Reading a nanobody interface on a helix-turn-helix protein

The target is an HTH cro/C1-type domain-containing protein from Betaproteobacteria, or possibly one domain of it, and the binder is a 124-residue nanobody. All changes in binding described here come from a computer's assessment of predicted structures, and nothing has been measured.

Target sequence: MYTPLKQARIRRGQTLADVAQAVETDDSTISRIENRKQSASPELAEKLARHFGNAVTEIEIIYPERFMQSEKA

Starting nanobody: QVQLVESGGGLVQAGGSLTLSCVASGRTSSLDYMGWFRQAPGKEREFVAAINLKNGSPNYADSVKGRFTISRDDAKNTVYLQMNSLKPEETAVYYCAAVDLEELDEEYEPYQYWGQGTQVTVSS

The two are predicted to dock like this:
Amino acid sequence: MYTPLKQARIRRGQTLADVAQAVETDDSTISRIENRKQSASPELAEKLARHFGNAVTEIEIIYPERFMQSEKA
Amino acid sequence: QVQLVESGGGLVQAGGSLTLSCVASGRTSSLDYMGWFRQAPGKEREFVAAINLKNGSPNYADSVKGRFTISRDDAKNTVYLQMNSLKPEETAVYYCAAVDLEELDEEYEPYQYWGQGTQVTVSS
Repeated sequence: MYTPLKQARIRRGQTLADVAQAVETDDSTISRIENRKQSASPELAEKLARHFGNAVTEIEIIYPERFMQSEKA
Repeated sequence: QVQLVESGGGLVQAGGSLTLSCVASGRTSSLDYMGWFRQAPGKEREFVAAINLKNGSPNYADSVKGRFTISRDDAKNTVYLQMNSLKPEETAVYYCAAVDLEELDEEYEPYQYWGQGTQVTVSS
């Protein structure tokens, strides 16, 4: 199951570089956050949610596990 | 391999409506998302709408929410974009695109399959 952030990025046709540029960070940071290998700061989560027009919310970015448990393999 | 063919483009007056269709053929059962993008002259291609082919969930760009509706007919491997209350600035070539998540290369554009595009012109 992909995180809400990863699903939003893919569904909207954006690369890691596109997102990173929009929120002024690097590609590897976006990759780590969307794959749950790094936590998003509240500031970065706000920028990400704003970038996606709230197609993914700050809560979904900061606490992705809350939105993934119903699809446990 | 998947082929996508758009239809339904044309000339319409501002405030009018138009329905785009996209027929998918080939190995369509592996697709996870289908969607619509558009490109106006001198502008970058932009996301319009997408639908999750596994659960039917739609997603829209903010600029079209409430006016556009994406839907599907699984029996026909077809996705539709109903466009209402059209504005002159929505004049563009509209492209159908599709994603197979198992073919995803995260360093590249997520959508792997693209149609040839259909012209939508909204006159004022």

Numbering runs sequentially along each chain and follows no antibody scheme. The nanobody sits against the target's helix bearing Lys6, Arg9, Ile10, Arg11 and Arg12, and the loop that follows at Gly13. Its CDR3 supplies Leu101, Leu104, Glu106, Pro110 and Tyr111 to the interface, CDR1 supplies Tyr33 and CDR2 supplies Asn59. In the framework, Phe37, Phe47 and the backbone of Tyr60 meet the target's Arg12. Each step mutates the working design, the best so far, and is compared with it.

What does p.Leu104Val + p.Glu106Tyr do to the starting design? In CDR3, Leu104 packs against the target's Tyr2 and Ile10, while Glu106 forms a salt bridge with its Lys6 and lies near its like-charged Glu34. Predicted affinity is lower, and the pair is dropped. The shorter valine makes no lasting contact, and the tyrosine meets Lys6 through packing and a hydrogen bond. Lost hydrophobic reach, lost charge pairing or both could be responsible.

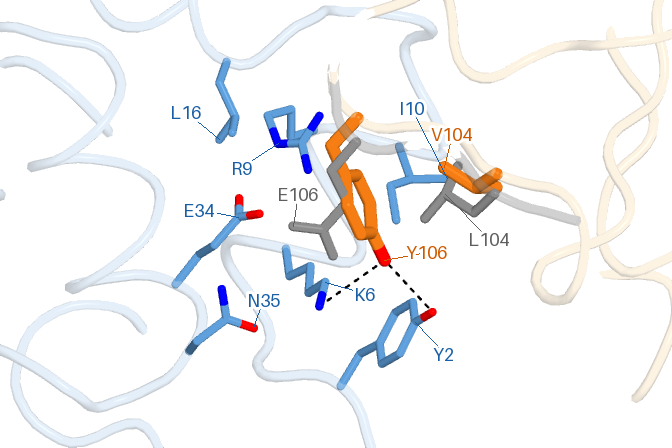
The site of p.Leu104Val + p.Glu106Tyr near target Tyr2, Lys6, Ile10 and Glu34, with old side chains gray, new ones orange and target residues blue. Only one of the repeated predictions is pictured each time, with dashes for its possible hydrogen bonds; some don't hold up in repeat predictions, and the text doesn't count them.

How does p.Tyr33Ser + p.Glu109Arg fare? The nanobody's Tyr33 rests on the target's Ile10 and Arg11, and its Glu109, in CDR3, only grazes target Thr15. The result is a large predicted loss. The variant cannot be placed reliably, so its contacts are unknown. Serine gives up a broad packing surface and arginine brings positive charge toward a basic patch, but their effects cannot be separated.

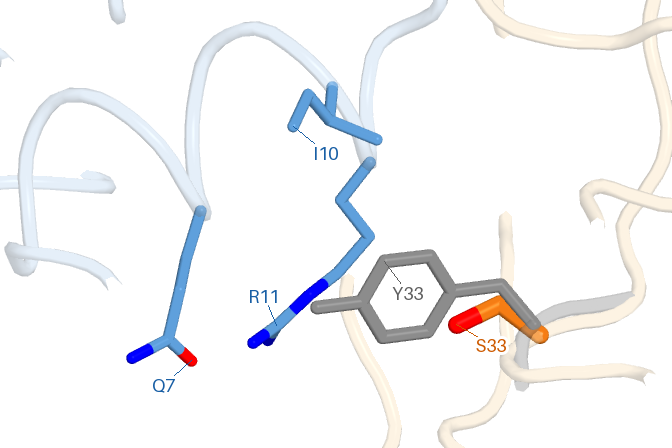
The p.Tyr33Ser site, overlaid on the earlier pose, with target Gln7, Ile10 and Arg11.

What follows from p.Glu106Asp + p.Glu109Asn? These shorten the glutamate paired with target Lys6 and neutralize the one skimming target Thr15. Predicted binding is stronger, and both mutations enter the working design. Asp106 forms salt bridges with the target's Lys6 and Arg9 and packs against its Leu16, though Glu34 remains close. Asn109 hydrogen-bonds to the backbone of target Gly13. The shorter side chains seem to position their polar groups better, and either may contribute.

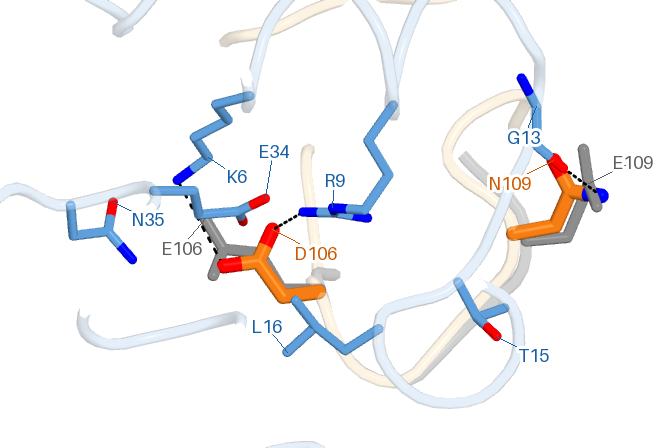
A close view of p.Glu106Asp + p.Glu109Asn with target Lys6, Arg9, Gly13, Leu16 and Glu34.

What happens with p.Tyr33Ser + p.Asn109Asp? Tyr33 covers target Ile10 and Arg11, and Asn109 bonds to the target's backbone at Gly13. This variant comes out far behind in the prediction, with no dependable binding position. Serine at 33 is common to this step and the earlier one, which casts suspicion on it. However, aspartate also lacks asparagine's side-chain hydrogen-bond donor, so the cause stays open.

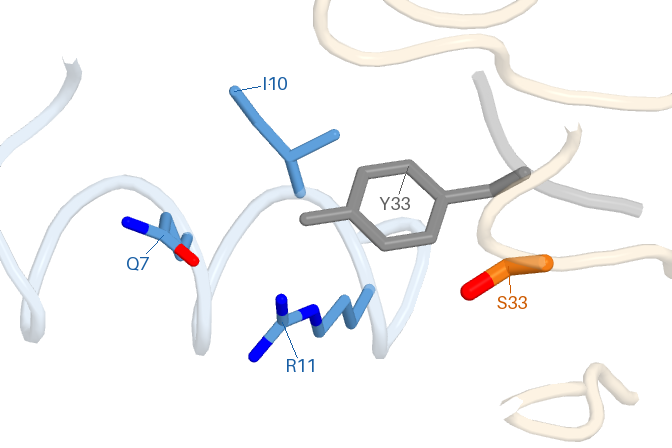
The p.Tyr33Ser site beside target Gln7, Ile10 and Arg11.

What does p.Tyr33Trp do alone? It enlarges the CDR1 ring that lies on the target's Ile10 and Arg11. Predicted affinity is lower, so tyrosine stays. Tryptophan packs against the same residues, and the contacts do not explain the difference. The bulkier ring may simply fit less comfortably.

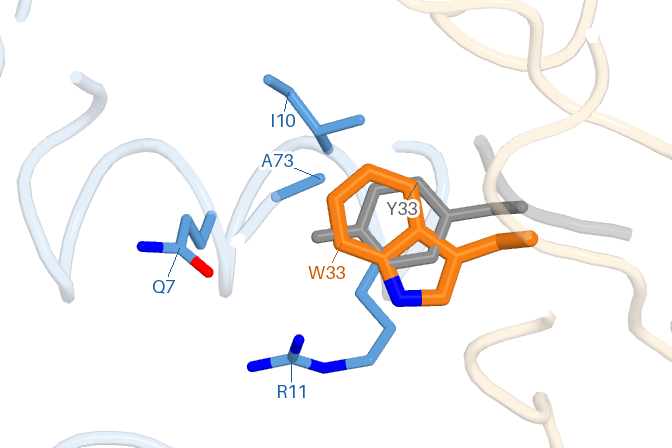
The p.Tyr33Trp mutation with target Gln7, Ile10 and Arg11.

How does p.Leu104Ile + p.Glu107His compare? Leu104 touches the target's Tyr2 and Ile10, while Glu107, also in CDR3, brushes its Thr15. Predicted binding is about the same, and the working design is unchanged. Isoleucine keeps Ile10 but loses Tyr2, and histidine remains peripheral. Elsewhere, nanobody Asp106 gains packing with target Arg9 and a backbone hydrogen bond with Leu16, while Phe37 loses target Arg12 and Asn109 loses its bond to Gly13. These shifts may roughly cancel.

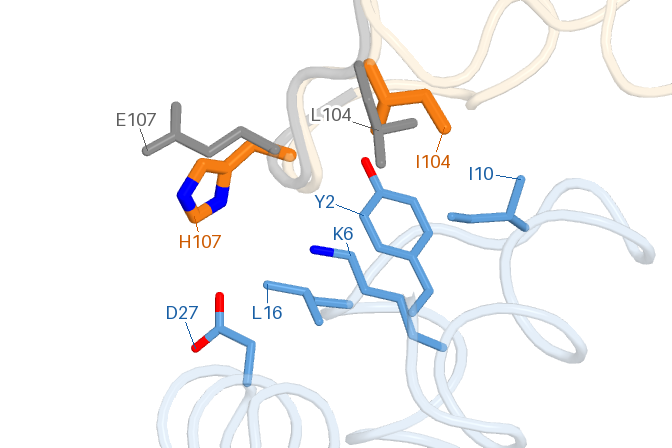
The sites of p.Leu104Ile + p.Glu107His, with target Tyr2, Lys6, Ile10 and Leu16.

What is the effect of p.Leu101Arg + p.Pro110Glu? In CDR3, Leu101 lies against the target's Tyr2 and Ile10, and Pro110 against its Ile10, Gly13 and Gln14. Predicted binding is much weaker, and no trustworthy arrangement of the complex emerges. Both mutations put charges where nonpolar side chains meet Ile10, which is probably costly, though neither is isolated here.

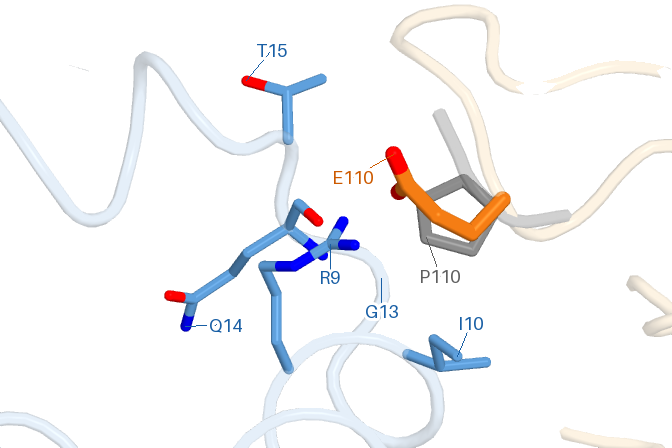
The p.Pro110Glu site, superimposed on the earlier pose, with target Ile10, Gly13 and Gln14.

Where does p.Asn109Gln + p.Tyr111Arg land? Asn109 bonds to the backbone of target Gly13. Tyr111 hydrogen-bonds to the backbone of target Arg11 and packs against Arg11 and Gly13. The pair brings a large predicted loss and leaves the binding position uncertain. An arginine at 111 might be repelled by the target's own arginines, and the longer glutamine might overshoot its backbone partner.

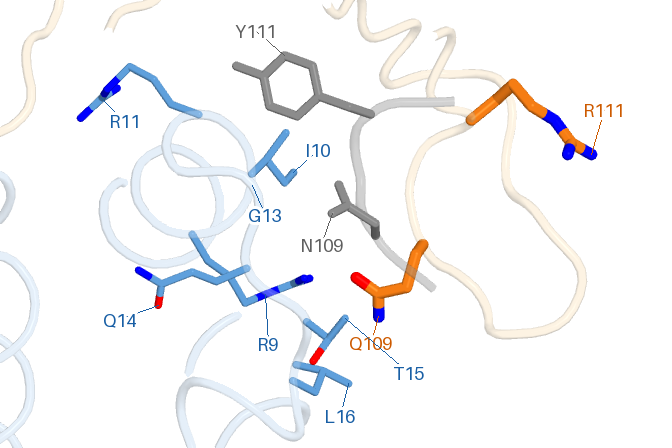
The p.Asn109Gln + p.Tyr111Arg variant laid over the earlier pose, with target Arg11, Gly13 and Thr15.

What about p.Tyr111Asn by itself? It puts a small neutral amide in place of the ring that meets target Arg11 and Gly13. Predicted affinity is far lower, again without a reliable placement. Since no positive charge is added this time, the likelier common cause is loss of the tyrosine, which offers both a flat packing surface and the reach to bond with the target's backbone.

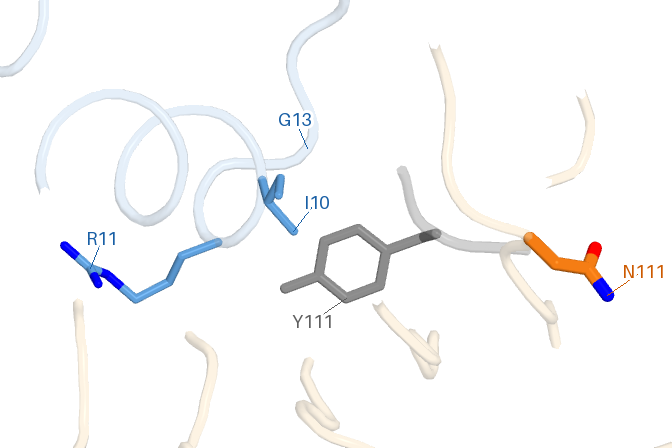
The p.Tyr111Asn variant laid over the earlier pose, with target Ile10, Arg11 and Gly13.

How does the design respond to p.Asp106Glu + p.Pro110Met? Asp106 engages the target's Lys6, Arg9 and Leu16, and Pro110 sits on its Ile10, Gly13 and Gln14. The variant falls far behind in the prediction, and its contacts cannot be read with confidence. The starting design holds a defined pose with glutamate at 106, so replacing the compact proline with a long, flexible methionine is the stronger suspect.

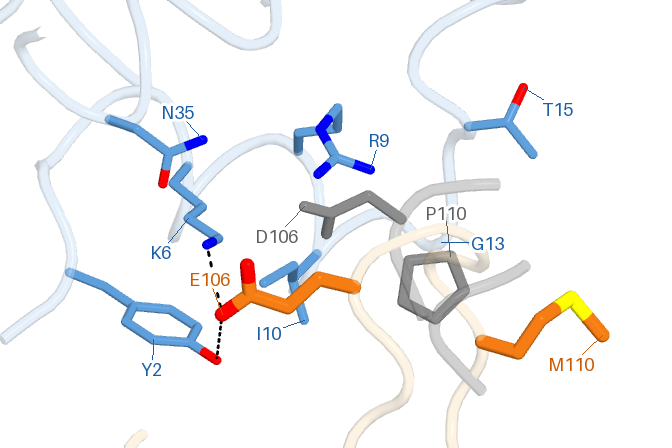
A close view of p.Asp106Glu + p.Pro110Met with target Lys6, Arg9, Ile10 and Gly13.

What comes of p.Tyr33Phe + p.Glu102Arg? Tyr33 packs against target Ile10 and Arg11, whereas Glu102, in CDR3, has no consistent partner on the target. Predicted binding is much weaker. Phenylalanine keeps the same packing and arginine makes no stable contact, so the contacts leave this unexplained. The missing hydroxyl could matter, as could a charge reversal near a basic surface.

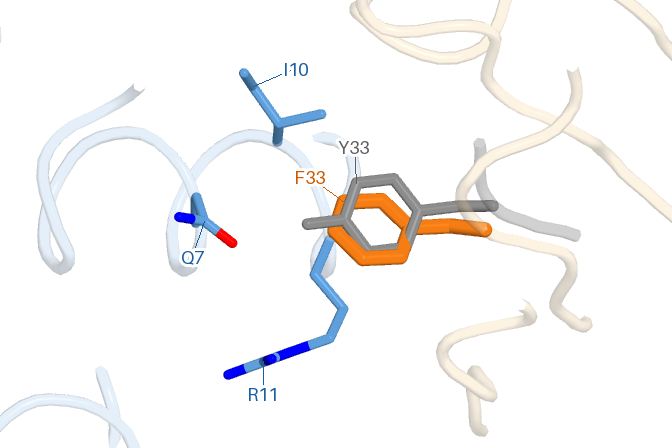
The p.Tyr33Phe site with target Gln7, Ile10 and Arg11.

What does p.Asn59Asp change? In the working design, this CDR2 asparagine hydrogen-bonds to the target's Arg12. There is a predicted gain, and the mutation is carried forward. Asp59 forms salt bridges with target Arg11 and Arg12 and also packs against Arg11. Aspartate is nearly the same size and shape as asparagine, so the benefit most likely comes from placing a negative charge beside these arginines.

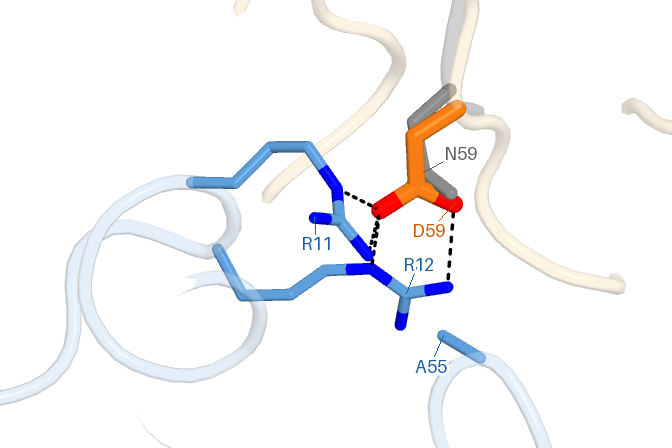
The p.Asn59Asp mutation with target Arg11, Arg12 and Ala55.

How does p.Pro110Ala perform? It removes the ring that rests on target Ile10, Gly13 and Gln14. Predicted affinity is far lower. Alanine keeps no regular contact, and the interface shifts: nanobody Tyr33 loses target Ile10, and Asp106 loses its Arg9 salt bridge and Leu16 packing. New contacts from Tyr33 and Leu101 to target Gln7, and from Ala50 to target Arg11, do not compensate. Proline probably both fills this spot and holds CDR3 in shape.

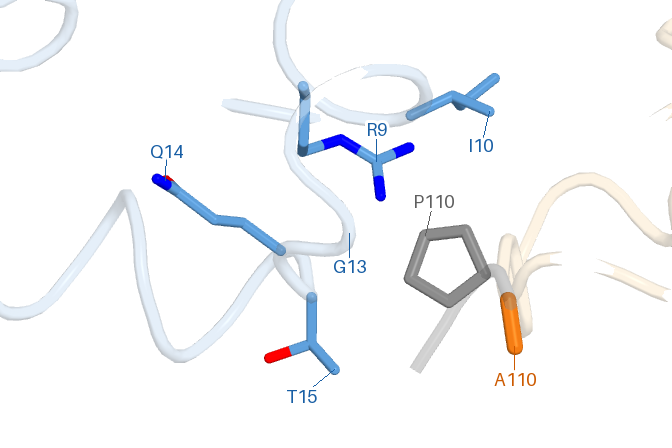
The p.Pro110Ala mutation with target Arg9, Ile10, Gly13 and Gln14.

What results from p.Pro58Thr + p.Tyr108Lys? Pro58, in CDR2, has no persistent target contact, and Tyr108, in CDR3, only skims target Thr15. The pair comes out ahead in the prediction and joins the working design. Neither new residue makes more contact than the old one, although nanobody Asp106 now also packs against target Arg9. The contacts explain little, and a subtle adjustment of the loops is only a possibility.

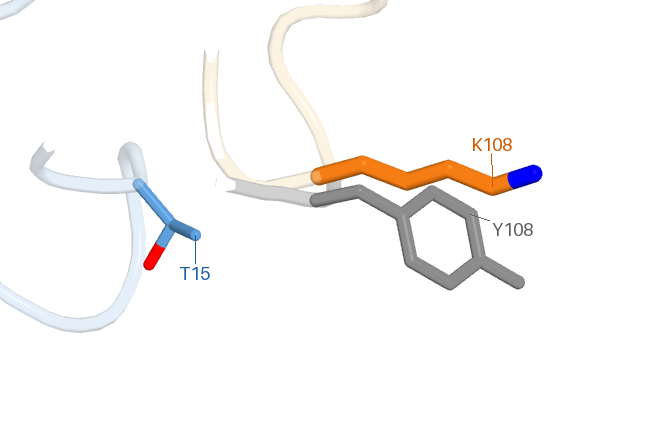
The p.Tyr108Lys site beside target Thr15.

How does p.Tyr33Val + p.Glu107Phe turn out? Tyr33 lies on the target's Ile10 and Arg11, and Glu107 makes glancing contact with its Thr15. Predicted affinity is essentially unchanged, and the pair is not adopted. Valine loses steady contact, while phenylalanine packs against target Leu16. The new packing may offset the loss, and a ring at 33 is evidently not indispensable in every setting.

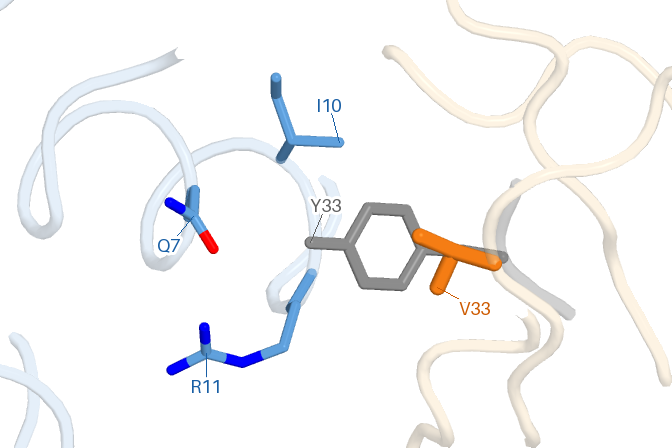
The p.Tyr33Val site with target Gln7, Ile10 and Arg11.

What happens under p.Pro110Val? A branched nonpolar side chain of similar size replaces the proline on target Ile10, Gly13 and Gln14. Predicted binding is weaker, though the drop is smaller than with alanine, and proline stays. Valine holds Ile10 and Gly13 but loses Gln14. Compact nonpolar bulk seems to do part of the job, without proline's exact shape or backbone restraint.

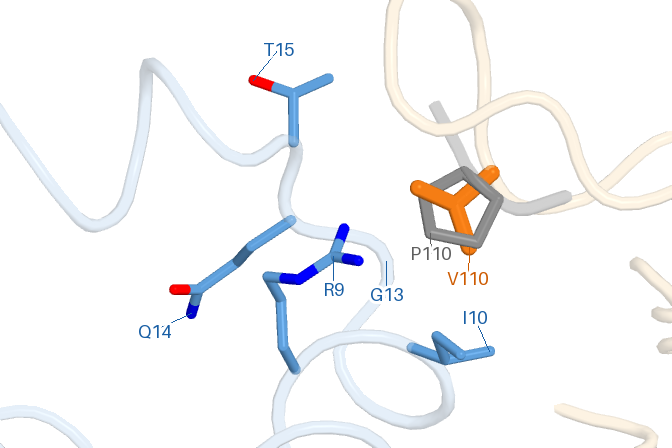
The p.Pro110Val mutation with target Ile10, Gly13 and Gln14.

What does p.Pro110Asn do at that position? Here a polar amide replaces the ring lying against target Ile10, Gly13 and Gln14. The predicted loss is large. Asparagine only brushes the target's Arg9 and Ile10, and new packing by nanobody Ala50 on target Arg11 and Asn109 on target Gly13 does not make up for it. A flexible polar group appears poorly suited to this snug site.

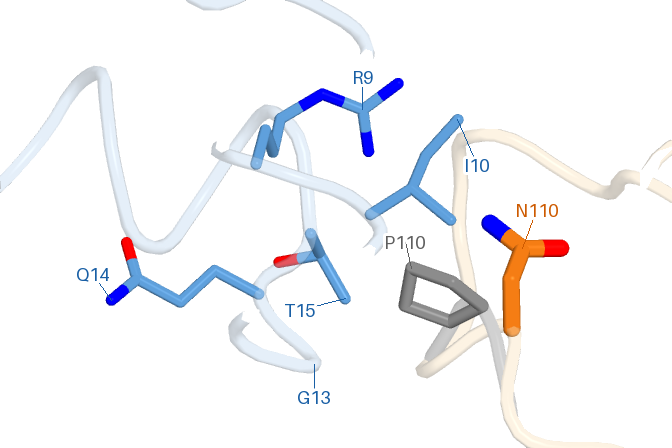
The p.Pro110Asn mutation with target Arg9, Ile10, Gly13 and Gln14.

The best design overall carries p.Pro58Thr + p.Asn59Asp + p.Glu106Asp + p.Tyr108Lys + p.Glu109Asn. Its predicted binding is much stronger than that of the starting design, and its interface is modelled with confidence.

Final nanobody: QVQLVESGGGLVQAGGSLTLSCVASGRTSSLDYMGWFRQAPGKEREFVAAINLKNGSTDYADSVKGRFTISRDDAKNTVYLQMNSLKPEETAVYYCAAVDLEELDDEKNPYQYWGQGTQVTVSS

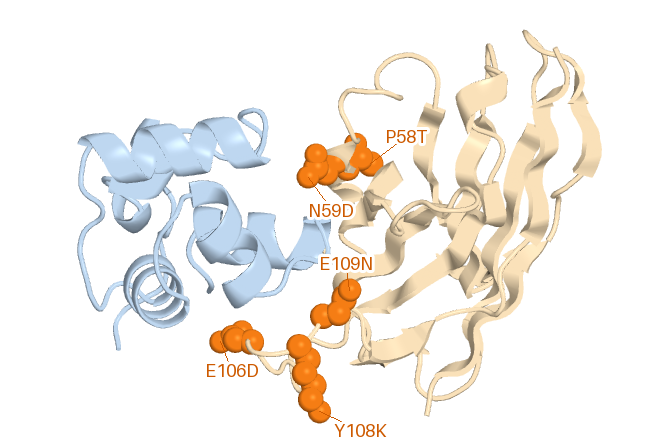
The whole final complex, with the target pale blue, the nanobody pale orange and side chains that differ from the start shown as orange spheres.

The predictions favor a binder that covers the target's Ile10 and Gly13 with closely fitting side chains and meets the surrounding basic residues with short acids. On the nanobody, that means proline at 110 and tyrosine at 111, with Leu101 and Leu104 against target Tyr2 and Ile10, although the leucines are changed only in pairs of mutations. Aspartate at 59 suits target Arg11 and Arg12. Aspartate at 106 faces target Lys6 and Arg9, and is favored together with asparagine at 109, which bonds to the Gly13 backbone. Tyrosine is the safest choice at 33, while Thr58 and Lys108 help as a pair for unclear reasons.

The predictions argue against replacing Pro110 or Tyr111 and against enlarging Tyr33. Every variant that adds an arginine also falls far behind in the prediction, but always with a second mutation, and Lys108 is accepted at the edge. The caution is therefore against positive charge close to the target's basic helix, and against giving up the nonpolar cover over its Ile10.